A minibinder against a GDSL family lipase from Flavobacteriaceae

Target lipase: MSKSFLPIVFLLLLFSCKEKSQKMYNSTNKLIKYSGRFEKISDTKTALISSASSAEFTVKGDSVTIYVQSENTVRNYFVIAINDEYQKRYKLEGDSIQKITLKTPKKESNKIGIYKATEASSGNIIFHGFDAFDLISTDEKPFLIEFIGDSITCGALADNSDIDCNEGEYIDQHNAYLAYGPRLARTLNADFILSSVSGMGMYRNWNDENIEEPIMPQVYENLYLNTDSSKKYAFKTQPDMVSICLGTNDMSDGDGVKNRLPFNEEKYTENYINFVETIYSHYPNTQVVLLNSPMVSGDKNTTLISCLKNVKDHFKDKEIKIFEFDELLVNGCNYHPSIQDHKEIATQLLPFFKQVLNQ

Starting binder: SLKEDFERVEAYFRELSRESGGKPFTAEEFRRRLPNQTPNEELLEIIERALRLAEKNGDTRYDAPRALMILGEIYFGLHFPGERKF

Co-folded model of the target and the binder:
């Protein structure tokens, strides 16, 4: 009796021990979903360029090992999310390939997302690929939203959890994944693209009258959001909605040292109109919305809203809508929105975005 | 230090905002409400520069949140020299 049962039990255990090992998947695998601004560097390397640019992939099994590298030889940051839930902001120090092993939830499959936390100017995050037991297609989202903006849209100065305010470098408090745009898109079950550069405006930048530096309309069509026009953004994926938050830097008084001209309503409005025409030239069927700023108040805000209304009125045959923040949300570093402020911004925008997307 | 003196000025304006219920005040009232005992002459000069710039641009009324924003922009330029971002 005992000898006949023992061989059967051992045979079943041996079959269980012959499970498959993990496979190596390169960053160029067709089942990886890239969003934002990215570039294939080689057959095994893909650059994540600007804020919240991402690689998403859906795996089976209980673990995944990710291979990432910073081009910046000092440091850079990226975020990992699992099933659209924030896990951690990772610091990459130096430029060596880093290996990160994640334990995944007990589900049939799990979506892994890697998001650049920092802006294009900080240098690329190079995604090499991952080890996993199996790779399947990632579910498509019903909507795509593009967010065009500046430091607020980038999530600059929002995350002081590692390095406190006014310490370290400017990049050290960036978290684009926790900025208002990606928060809002996740709530709406939408994909997102950020096209944003800190300090940039519509006709002038923070502390520059468009003399030394390019403005957002001058870099928007370039893949790297800078003056390098040798690599163009393809505008391949059509957003259902484009949200624009630019004007904070145009309204700024600057650093109190460099000469700063009075705000020019006509230049701002004219450049804004031309920029919206550029957006429609790439996205003829998108819904454009205009935001004022959670960093602008008082008479400056009255002027800003007046300019936005003139932009809307120029496009009579388009259904451009304006959202107005009515208070400052500036509890983060250097009077930028905090992570909690970004959550509040997303909460206030949600009913407005639902209305626009359901029309 | 500049950072410590800035934080003291910031604390003054946060308390003022709380006490005033957000009522606006003039540039002269803003000057008068600055901490009298900051040892940092660089910070005082920066604050005066901000007030003159705001007056030049027609900003004649302040509330405490706006005063903090002006100070924040100037302090940002000092802390991140060569950065063009805000």
């Amino acid at each position: 009796m005992s000898k006949s049962f023992l061989p059967i039990v051992f045979l079943l255990l041996l079959f269980s021990c012959k499970e498959k090992s993990q496979k190596m998947y390169n960053s160029t695998n067709k089942l990886i979903k890239y969003s934002g601004r990215f570039e294939k560097i080689s057959d095994t390397k893909t650059a994540l360029i600007s804020s919240a640019s991402s690689a998403e992939f859906t795996v089976k099994g209980d673990s995944v090992t990710i291979y990432v590298q910073s081009e910046n030889t000092v440091r850079n940051y990226f975020v990992i999310a699992i099933n659209d839930e924030y896990q951690k902001r990772y610091k990459l120090e130096g430029d060596s390939i880093q290996k990160i092993t994640l334990k995944t939830p007990k589900k049939e499959s799990n979506k892994i997302g890697i998001y650049k936390a920092t802006e294009a100017s900080s240098g690329n995050i190079i995604f090499h690929g991952f080890d996993a037991f199996d790779l399947i297609s990632t579910d498509e989202k019903p909507f795509l939203i593009e967010f065009i903006g500046d430091s607020i849209t980038c999530g600059a100065l929002a995350d002081n959890s590692d390095i406190d305010c006014n310490e370290g470098e400017y990049i050290d408090q960036h978290n684009a994944y926790l900025a208002y745009g990606p928060r809002l898109a996740r709530t709406l079950n939408a994909d997102f693209i950020l096209s944003s550069v800190s300090g940039m405006g519509m006709y002038r930048n923070w502390n520059d009258e468009n003399i030394e530096e390019p403005i957002m309309p001058q870099v928007y069509e370039n893949l790297y959001l800078n003056t390098d026009s040798s690599k163009k953004y393809a505008f391949k994926t059509q957003p259902d909605m484009v949200s624009i938050c630019l004007g904070t830097n145009d309204m700024s008084d600057g650093d109190g040292v460099k000469n700063r001209l009075p705000f020019n309503e006509e230049k701002y409005t004219e450049n804004y109109i031309n920029f919206v025409e550029t957006i429609y030239s790439h996205y003829p069927n998108t819904q454009v919305v205009l935001l004022n700023s959670p960093m602008v108040s008082g008479d400056k805000n009255t002027t800003l809203i007046s300019c936005l209304k003139n932009v809307k009125d120029h496009f009579k045959d388009k259904e451009i809508k304006i959202f107005e923040f009515d208070e400052l949300l500036v509890n983060g570093c250097n009077y930028h929105p905090s992570i909690q402020d970004h959550k509040e911004i997303a909460t206030q925008l949600l009913p407005f975005f639902k209305q626009v997307l359901n029309q | 230090s500049l950072k410590e003196d800035f934080e003291r000025v910031e604390a003054y304006f946060r308390e003022l905002s709380r006490e005033s219920g957000g009522k606006p005040f003039t540039a002269e009232e803003f000057r008068r409400r600055l901490p009298n005992q900051t040892p940092n002459e660089e910070l005082l000069e920066i604050i005066e520069r901000a007030l003159r710039l705001a007056e030049k641009n027609g900003d004649t009324r302040y509330d405490a949140p706006r005063a903090l924003m002006i100070l924040g922009e100037i302090y940002f330029g000092l802390h991140f020299p060569g950065e063009r971002k805000f």

All structures here are computed, and every effect on binding is a judgment drawn from a predicted interface, not a measurement.

1. The starting binder, the first template, receives R49→F, R66→E and F86→W. Its R49 rests on target G256 and V257, R66 lies near the like-charged target K300, and the terminal F86 touches target W206 and H336 while its backbone hydrogen-bonds to S151. The design is expected to reduce affinity. No reliable complex emerges, and the fault cannot be assigned to one mutation.

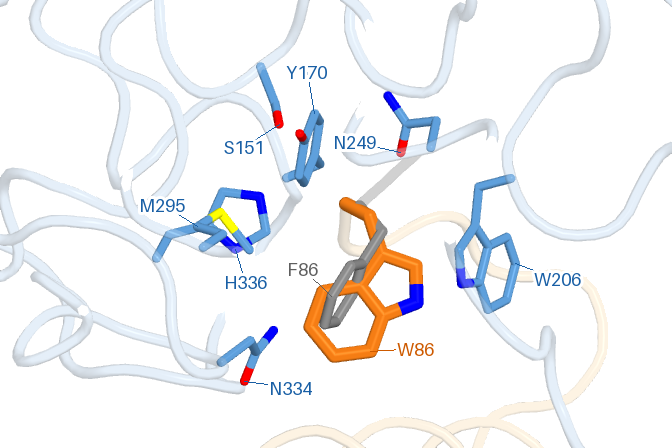
Binder F86→W near target S151, W206 and H336, with the old side chain gray, the new one orange and target residues blue. Here and below, any dashes link polar atoms that lie close in one sampled model; a bond that most other predictions lack is treated as absent in the text.

2. This design combines G77→M, K85→M and F86→M. Binder G77 grazes target W206 and D255, K85 hydrogen-bonds to target S121 and lies against Y170 and S198, and F86 sits on target W206 and H336. The combination comes out behind in the prediction, with its placement uncertain. Crowding at the glycine site or lost contacts in the tail could each be responsible.

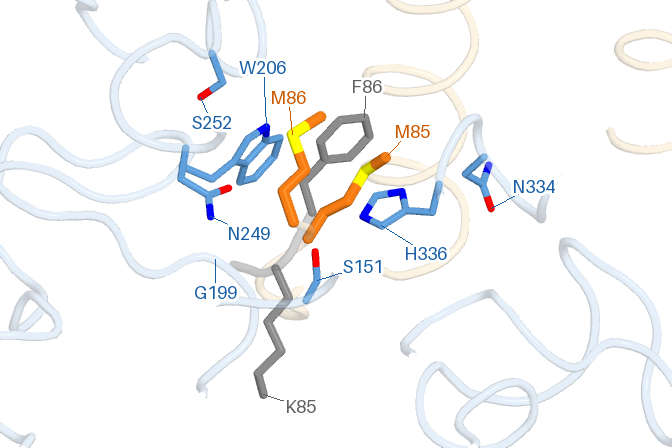
Binder F86→M and K85→M, with target S151, G199, W206 and H336.

3. F76→Y adds a hydroxyl to a ring in the binder's fourth helix that meets target Y170, W206 and N334. Affinity is expected to fall. The binder has no dependable modelled position, but the site plausibly lacks room or a partner for the hydroxyl.

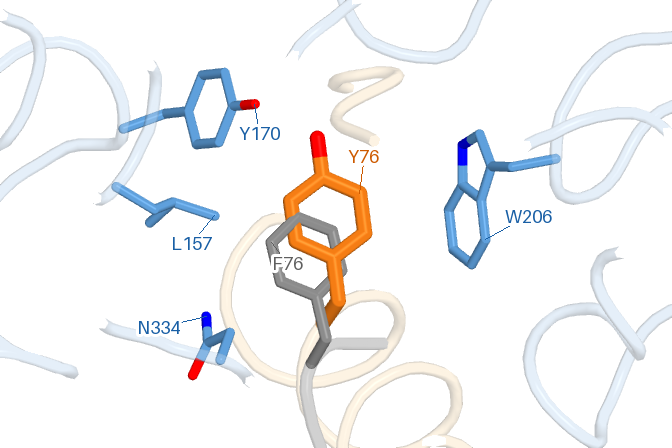
Binder F76→Y among target L157, Y170, W206 and N334.

4. The mutations are G72→R, F76→W and K85→R. Binder G72 just brushes target Y335, F76 lies against target Y170, W206 and N334, and K85 reaches target S121, Y170 and S198. The prediction puts this design behind the template and leaves its docking unresolved. Every replacement adds bulk, so crowding is a reasonable guess.

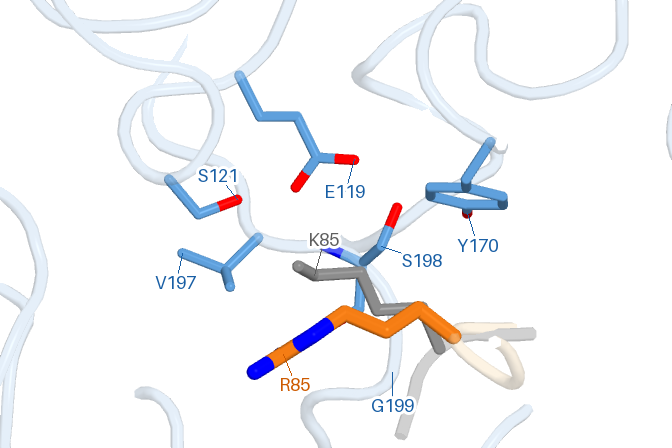
Binder K85→R near target S121, Y170 and S198.

5. F76→W now appears alone, enlarging the ring that touches target Y170, W206 and N334. This is expected to reduce affinity, again without a trustworthy complex. Taken with the tyrosine result, it suggests that the site accepts nothing larger than phenylalanine.

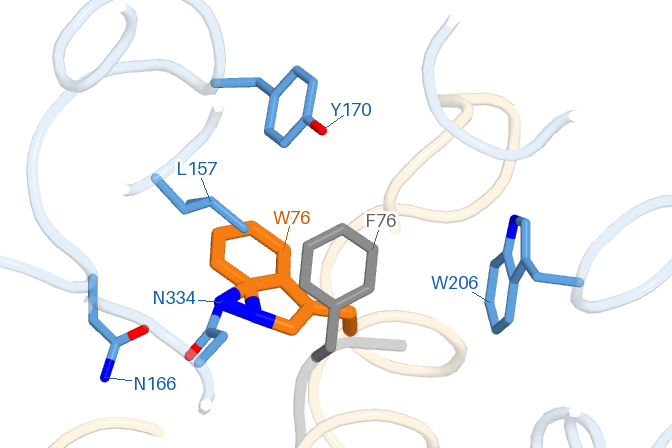
Binder F76→W with target L157, Y170, W206 and N334.

6. R52→E, F76→M and K85→P enter together. Binder R52, in the third helix, has no lasting target contact, F76 meets target Y170, W206 and N334, and K85 touches target S121, Y170 and S198. The design comes out ahead in the prediction and becomes the template. Binder E52 remains uninvolved, while M76 keeps target Y170 and N334 and exchanges W206 for L157. Binder P85 lies on target Y170 and W206, its backbone hydrogen-bonding to Y170 and H336. Flexible methionine may fit better than a ring, and proline may hold the tail in a useful shape, but their contributions are not separated.

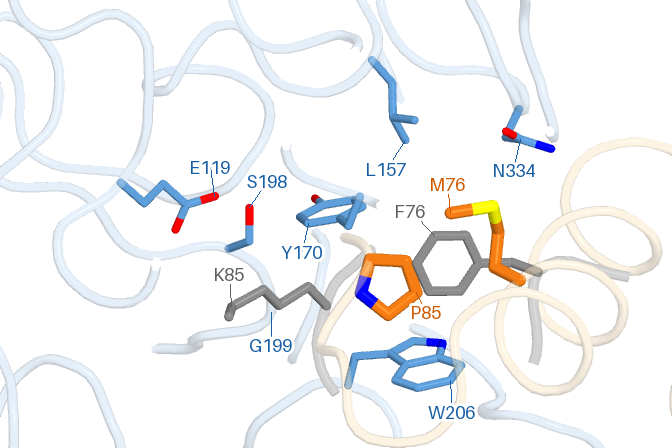
Binder K85→P and F76→M, with target L157, Y170, W206 and N334.

7. The next mutations are D63→S, Y75→Q and F86→L. Binder D63 skims target S297, Y75 leans on target N166, and F86 contacts target W206, M295 and H336, with backbone bonds to S151 and N249. Predicted affinity is essentially unchanged, and the template stays. Binder S63 has no steady contact and Q75 only grazes the target. L86, however, retains the phenylalanine's partners and adds target G199, T248 and N249 contacts. A ring therefore seems dispensable at the terminus, although gains and losses may cancel here.

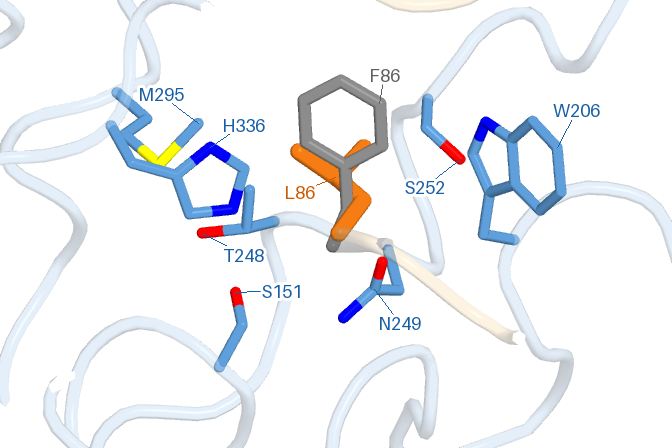
Binder F86→L among target S151, W206, T248, N249, M295 and H336.

8. This design carries K56→E, M76→F and H79→N. Binder K56 makes no consistent target contact, M76 touches target L157, Y170 and N334, and H79 rests on target N166 and hydrogen-bonds to its backbone. Lower affinity is expected, and no convincing arrangement is found. The result agrees with a preference for methionine at 76, though the shorter asparagine or the charge reversal could also explain it.

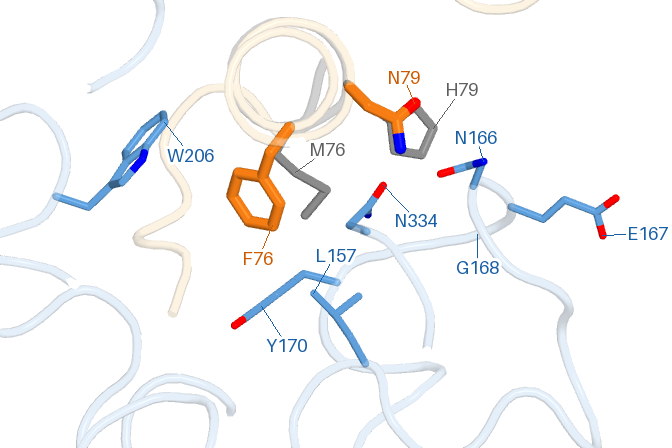
Binder M76→F and H79→N, with target L157, N166, Y170 and N334.

9. F80→L replaces a ring in the binder's tail that lies against target E169 and Y170. The design falls behind in the prediction. Its contacts cannot be read reliably, but branched leucine probably covers this patch less well than a flat aromatic face.

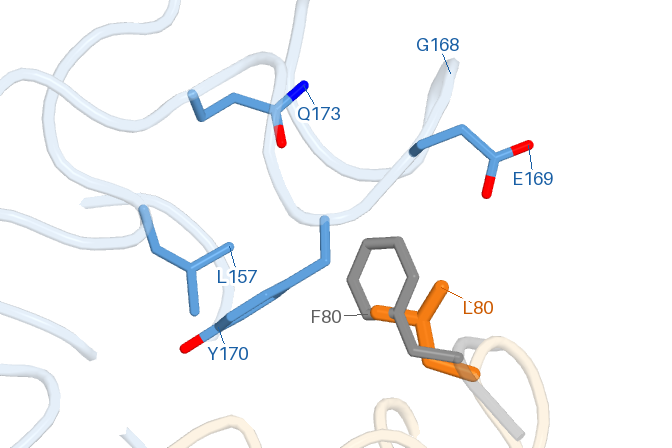
Binder F80→L beside target E169 and Y170.

10. L53→E, E73→N and F80→N are made at once. Binder L53 touches target D253 and R260, and F80 covers target E169 and Y170. Binder E73 hydrogen-bonds to target W206 and the backbone of D253 and G254, despite sharing the charge of D253. The set is expected to reduce affinity, and the binder's position becomes uncertain. Asparagine may be too short for the bonds at 73, but the lost ring at 80 and the new acid near target D253 are also suspects.

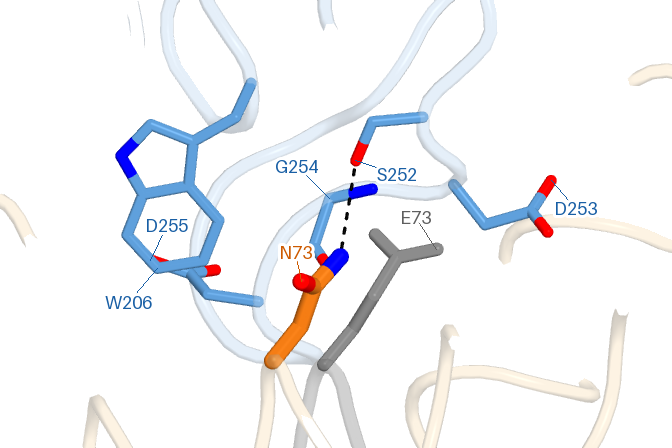
Binder E73→N near target W206, S252, D253 and G254.

11. D63→Y alters the loop before the binder's fourth helix, where the aspartate makes only glancing contact with target S297. The design comes out far behind in the prediction, with no credible complex. So faint a contact does not explain the loss. Since serine was tolerated in design 7, the ring may be too bulky or may disturb the loop.

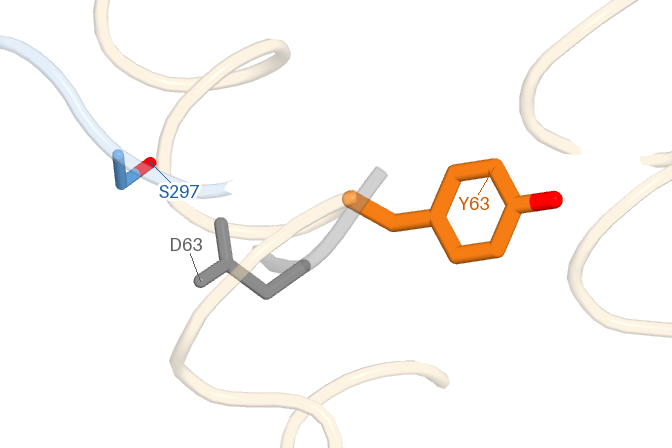
Binder D63→Y next to target S297.

12. I46→R changes a residue of the binder's third helix that has no steady contact with the target. The mutation is expected to enhance affinity greatly, and this design becomes the template. Binder R46 hydrogen-bonds to the backbone of target D255 and lies along G256 and V257. Elsewhere, binder R14 gains a bond to the backbone of target G332 and N57 meets target P262, while E10 and L53 lose some packing. Arginine's length and positive charge probably let it reach an acidic loop that isoleucine could not.

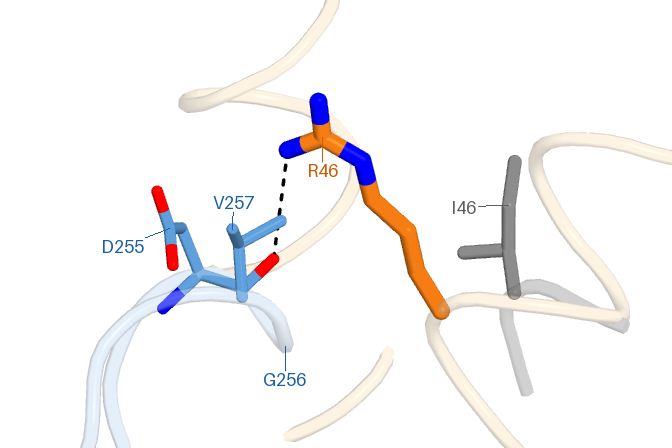
Binder I46→R with target D255, G256 and V257.

13. The template receives R66→A, R84→L and F86→Y. Binder R66 forms a salt bridge with target D253, close to K300. Binder R84 forms one with target E213 and bonds backbone to backbone with G199, while F86 touches target W206, M295 and H336. A large drop in affinity is predicted. Binder A66 loses contact, L84 keeps only its packing on target E213, and Y86 retains its packing but loses a backbone-to-backbone bond with target S151. Binder R14 and R61 also lose polar contacts. The missing salt bridges are a likely cause, though no mutation is isolated.

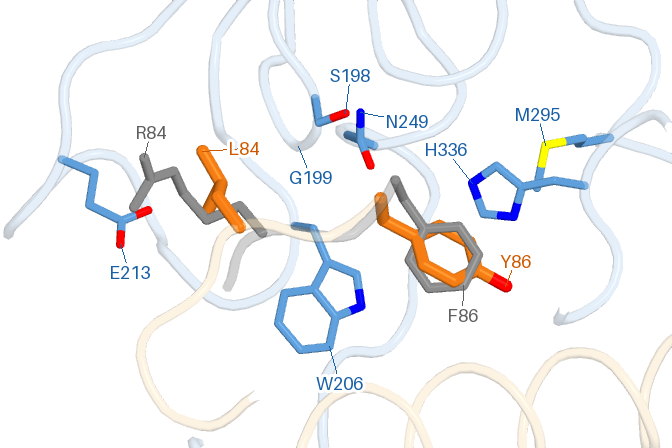
Binder F86→Y and R84→L, with target G199, W206, E213, M295 and H336.

14. F80→Y adds a hydroxyl to the ring lying on target E169 and Y170. The design comes out level in the prediction, so phenylalanine stays. Binder Y80 keeps the same partners, and Y75 picks up contact with target N334. Set beside leucine and asparagine, tyrosine suggests that the ring matters and the hydroxyl adds little.

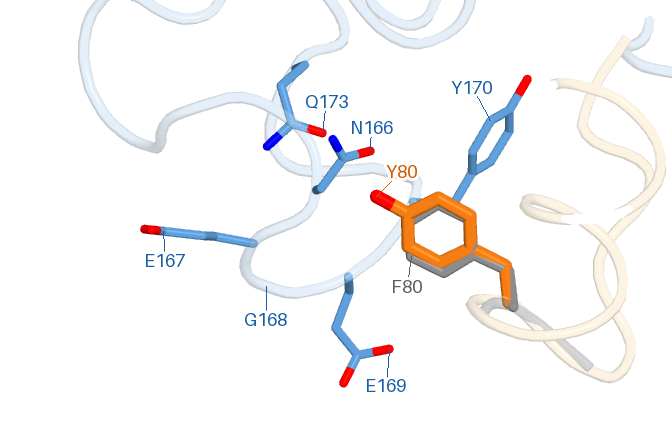
Binder F80→Y beside target E169 and Y170.

15. A50→V enlarges a side chain in the binder's third helix that scarcely reaches target G256. Affinity is expected to rise, and the mutation joins the template. Binder V50 sits against target D255, while binder D59 gains a salt bridge to target K300, R66 settles against that lysine, and M69 meets target S252. Valine probably fills a small gap and seats the neighboring interface more closely.

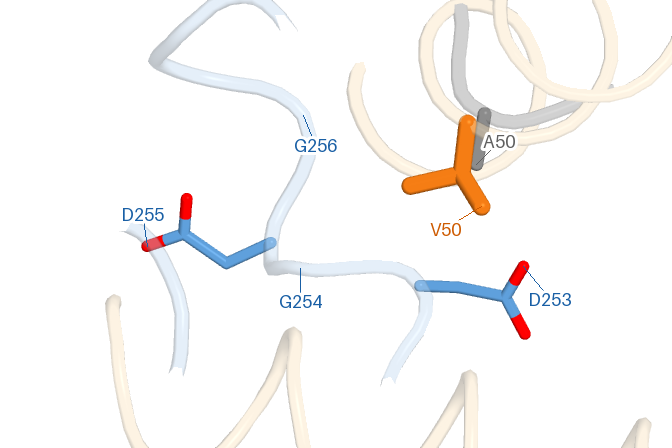
Binder A50→V near target D255 and G256.

16. R66→E reverses the charge of a residue that pairs with target D253 while resting against target K300. The prediction places this design far behind the template. Binder E66 merely brushes target S297 and G298, forming no salt bridge with K300, and binder V50 loses its contact with target D255. Pairing with the aspartate apparently outweighs any repulsion from the lysine, in keeping with the losses in designs 1 and 13, which also remove this arginine.

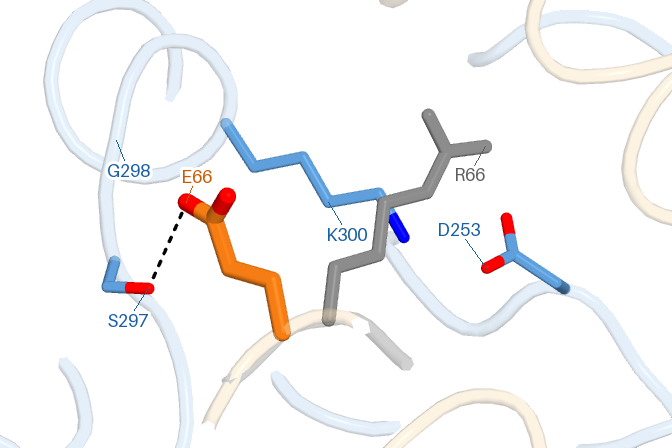
Binder R66→E with target D253, S297, G298 and K300.

The best binder overall is design 15, carrying I46→R, A50→V, R52→E, F76→M and K85→P. It comes out far ahead of the starting binder in the prediction, with a confidently modelled interface.

Final binder: SLKEDFERVEAYFRELSRESGGKPFTAEEFRRRLPNQTPNEELLERIERVLELAEKNGDTRYDAPRALMILGEIYMGLHFPGERPF

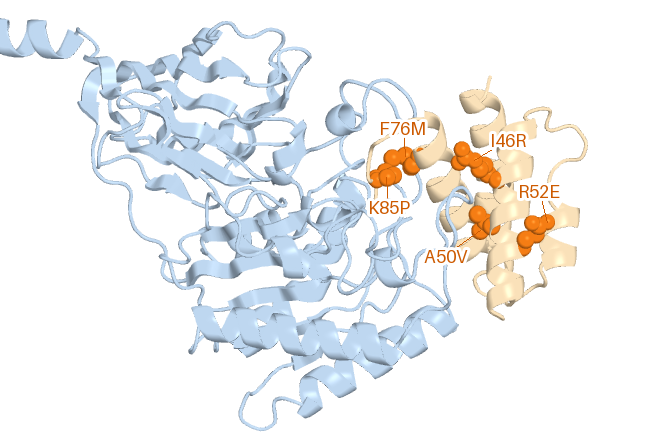
The final complex, with the target pale blue, the binder pale orange and side chains that differ from the start as orange spheres.

The predictions favor a binder that grips the target's acidic loop from D253 to V257. This calls for arginine at binder positions 46 and 66, paired with target D255 and D253 respectively, and a compact valine at 50. Binder E73 hydrogen-bonds to the same loop's backbone and to target W206, although its role is not tested alone.

Around target Y170 and W206, the favored binder has methionine at 76, an aromatic ring at 80 and proline at 85, with the methionine and proline gaining only as part of a set. Binder R84 and a nonpolar terminal residue, phenylalanine or perhaps leucine, lay the tail's backbone against target G199, S151 and N249.

The predictions argue against removing or reversing the charge at binder position 66, placing tyrosine or tryptophan at 76, giving up the ring at 80, and putting a bulky ring at 63.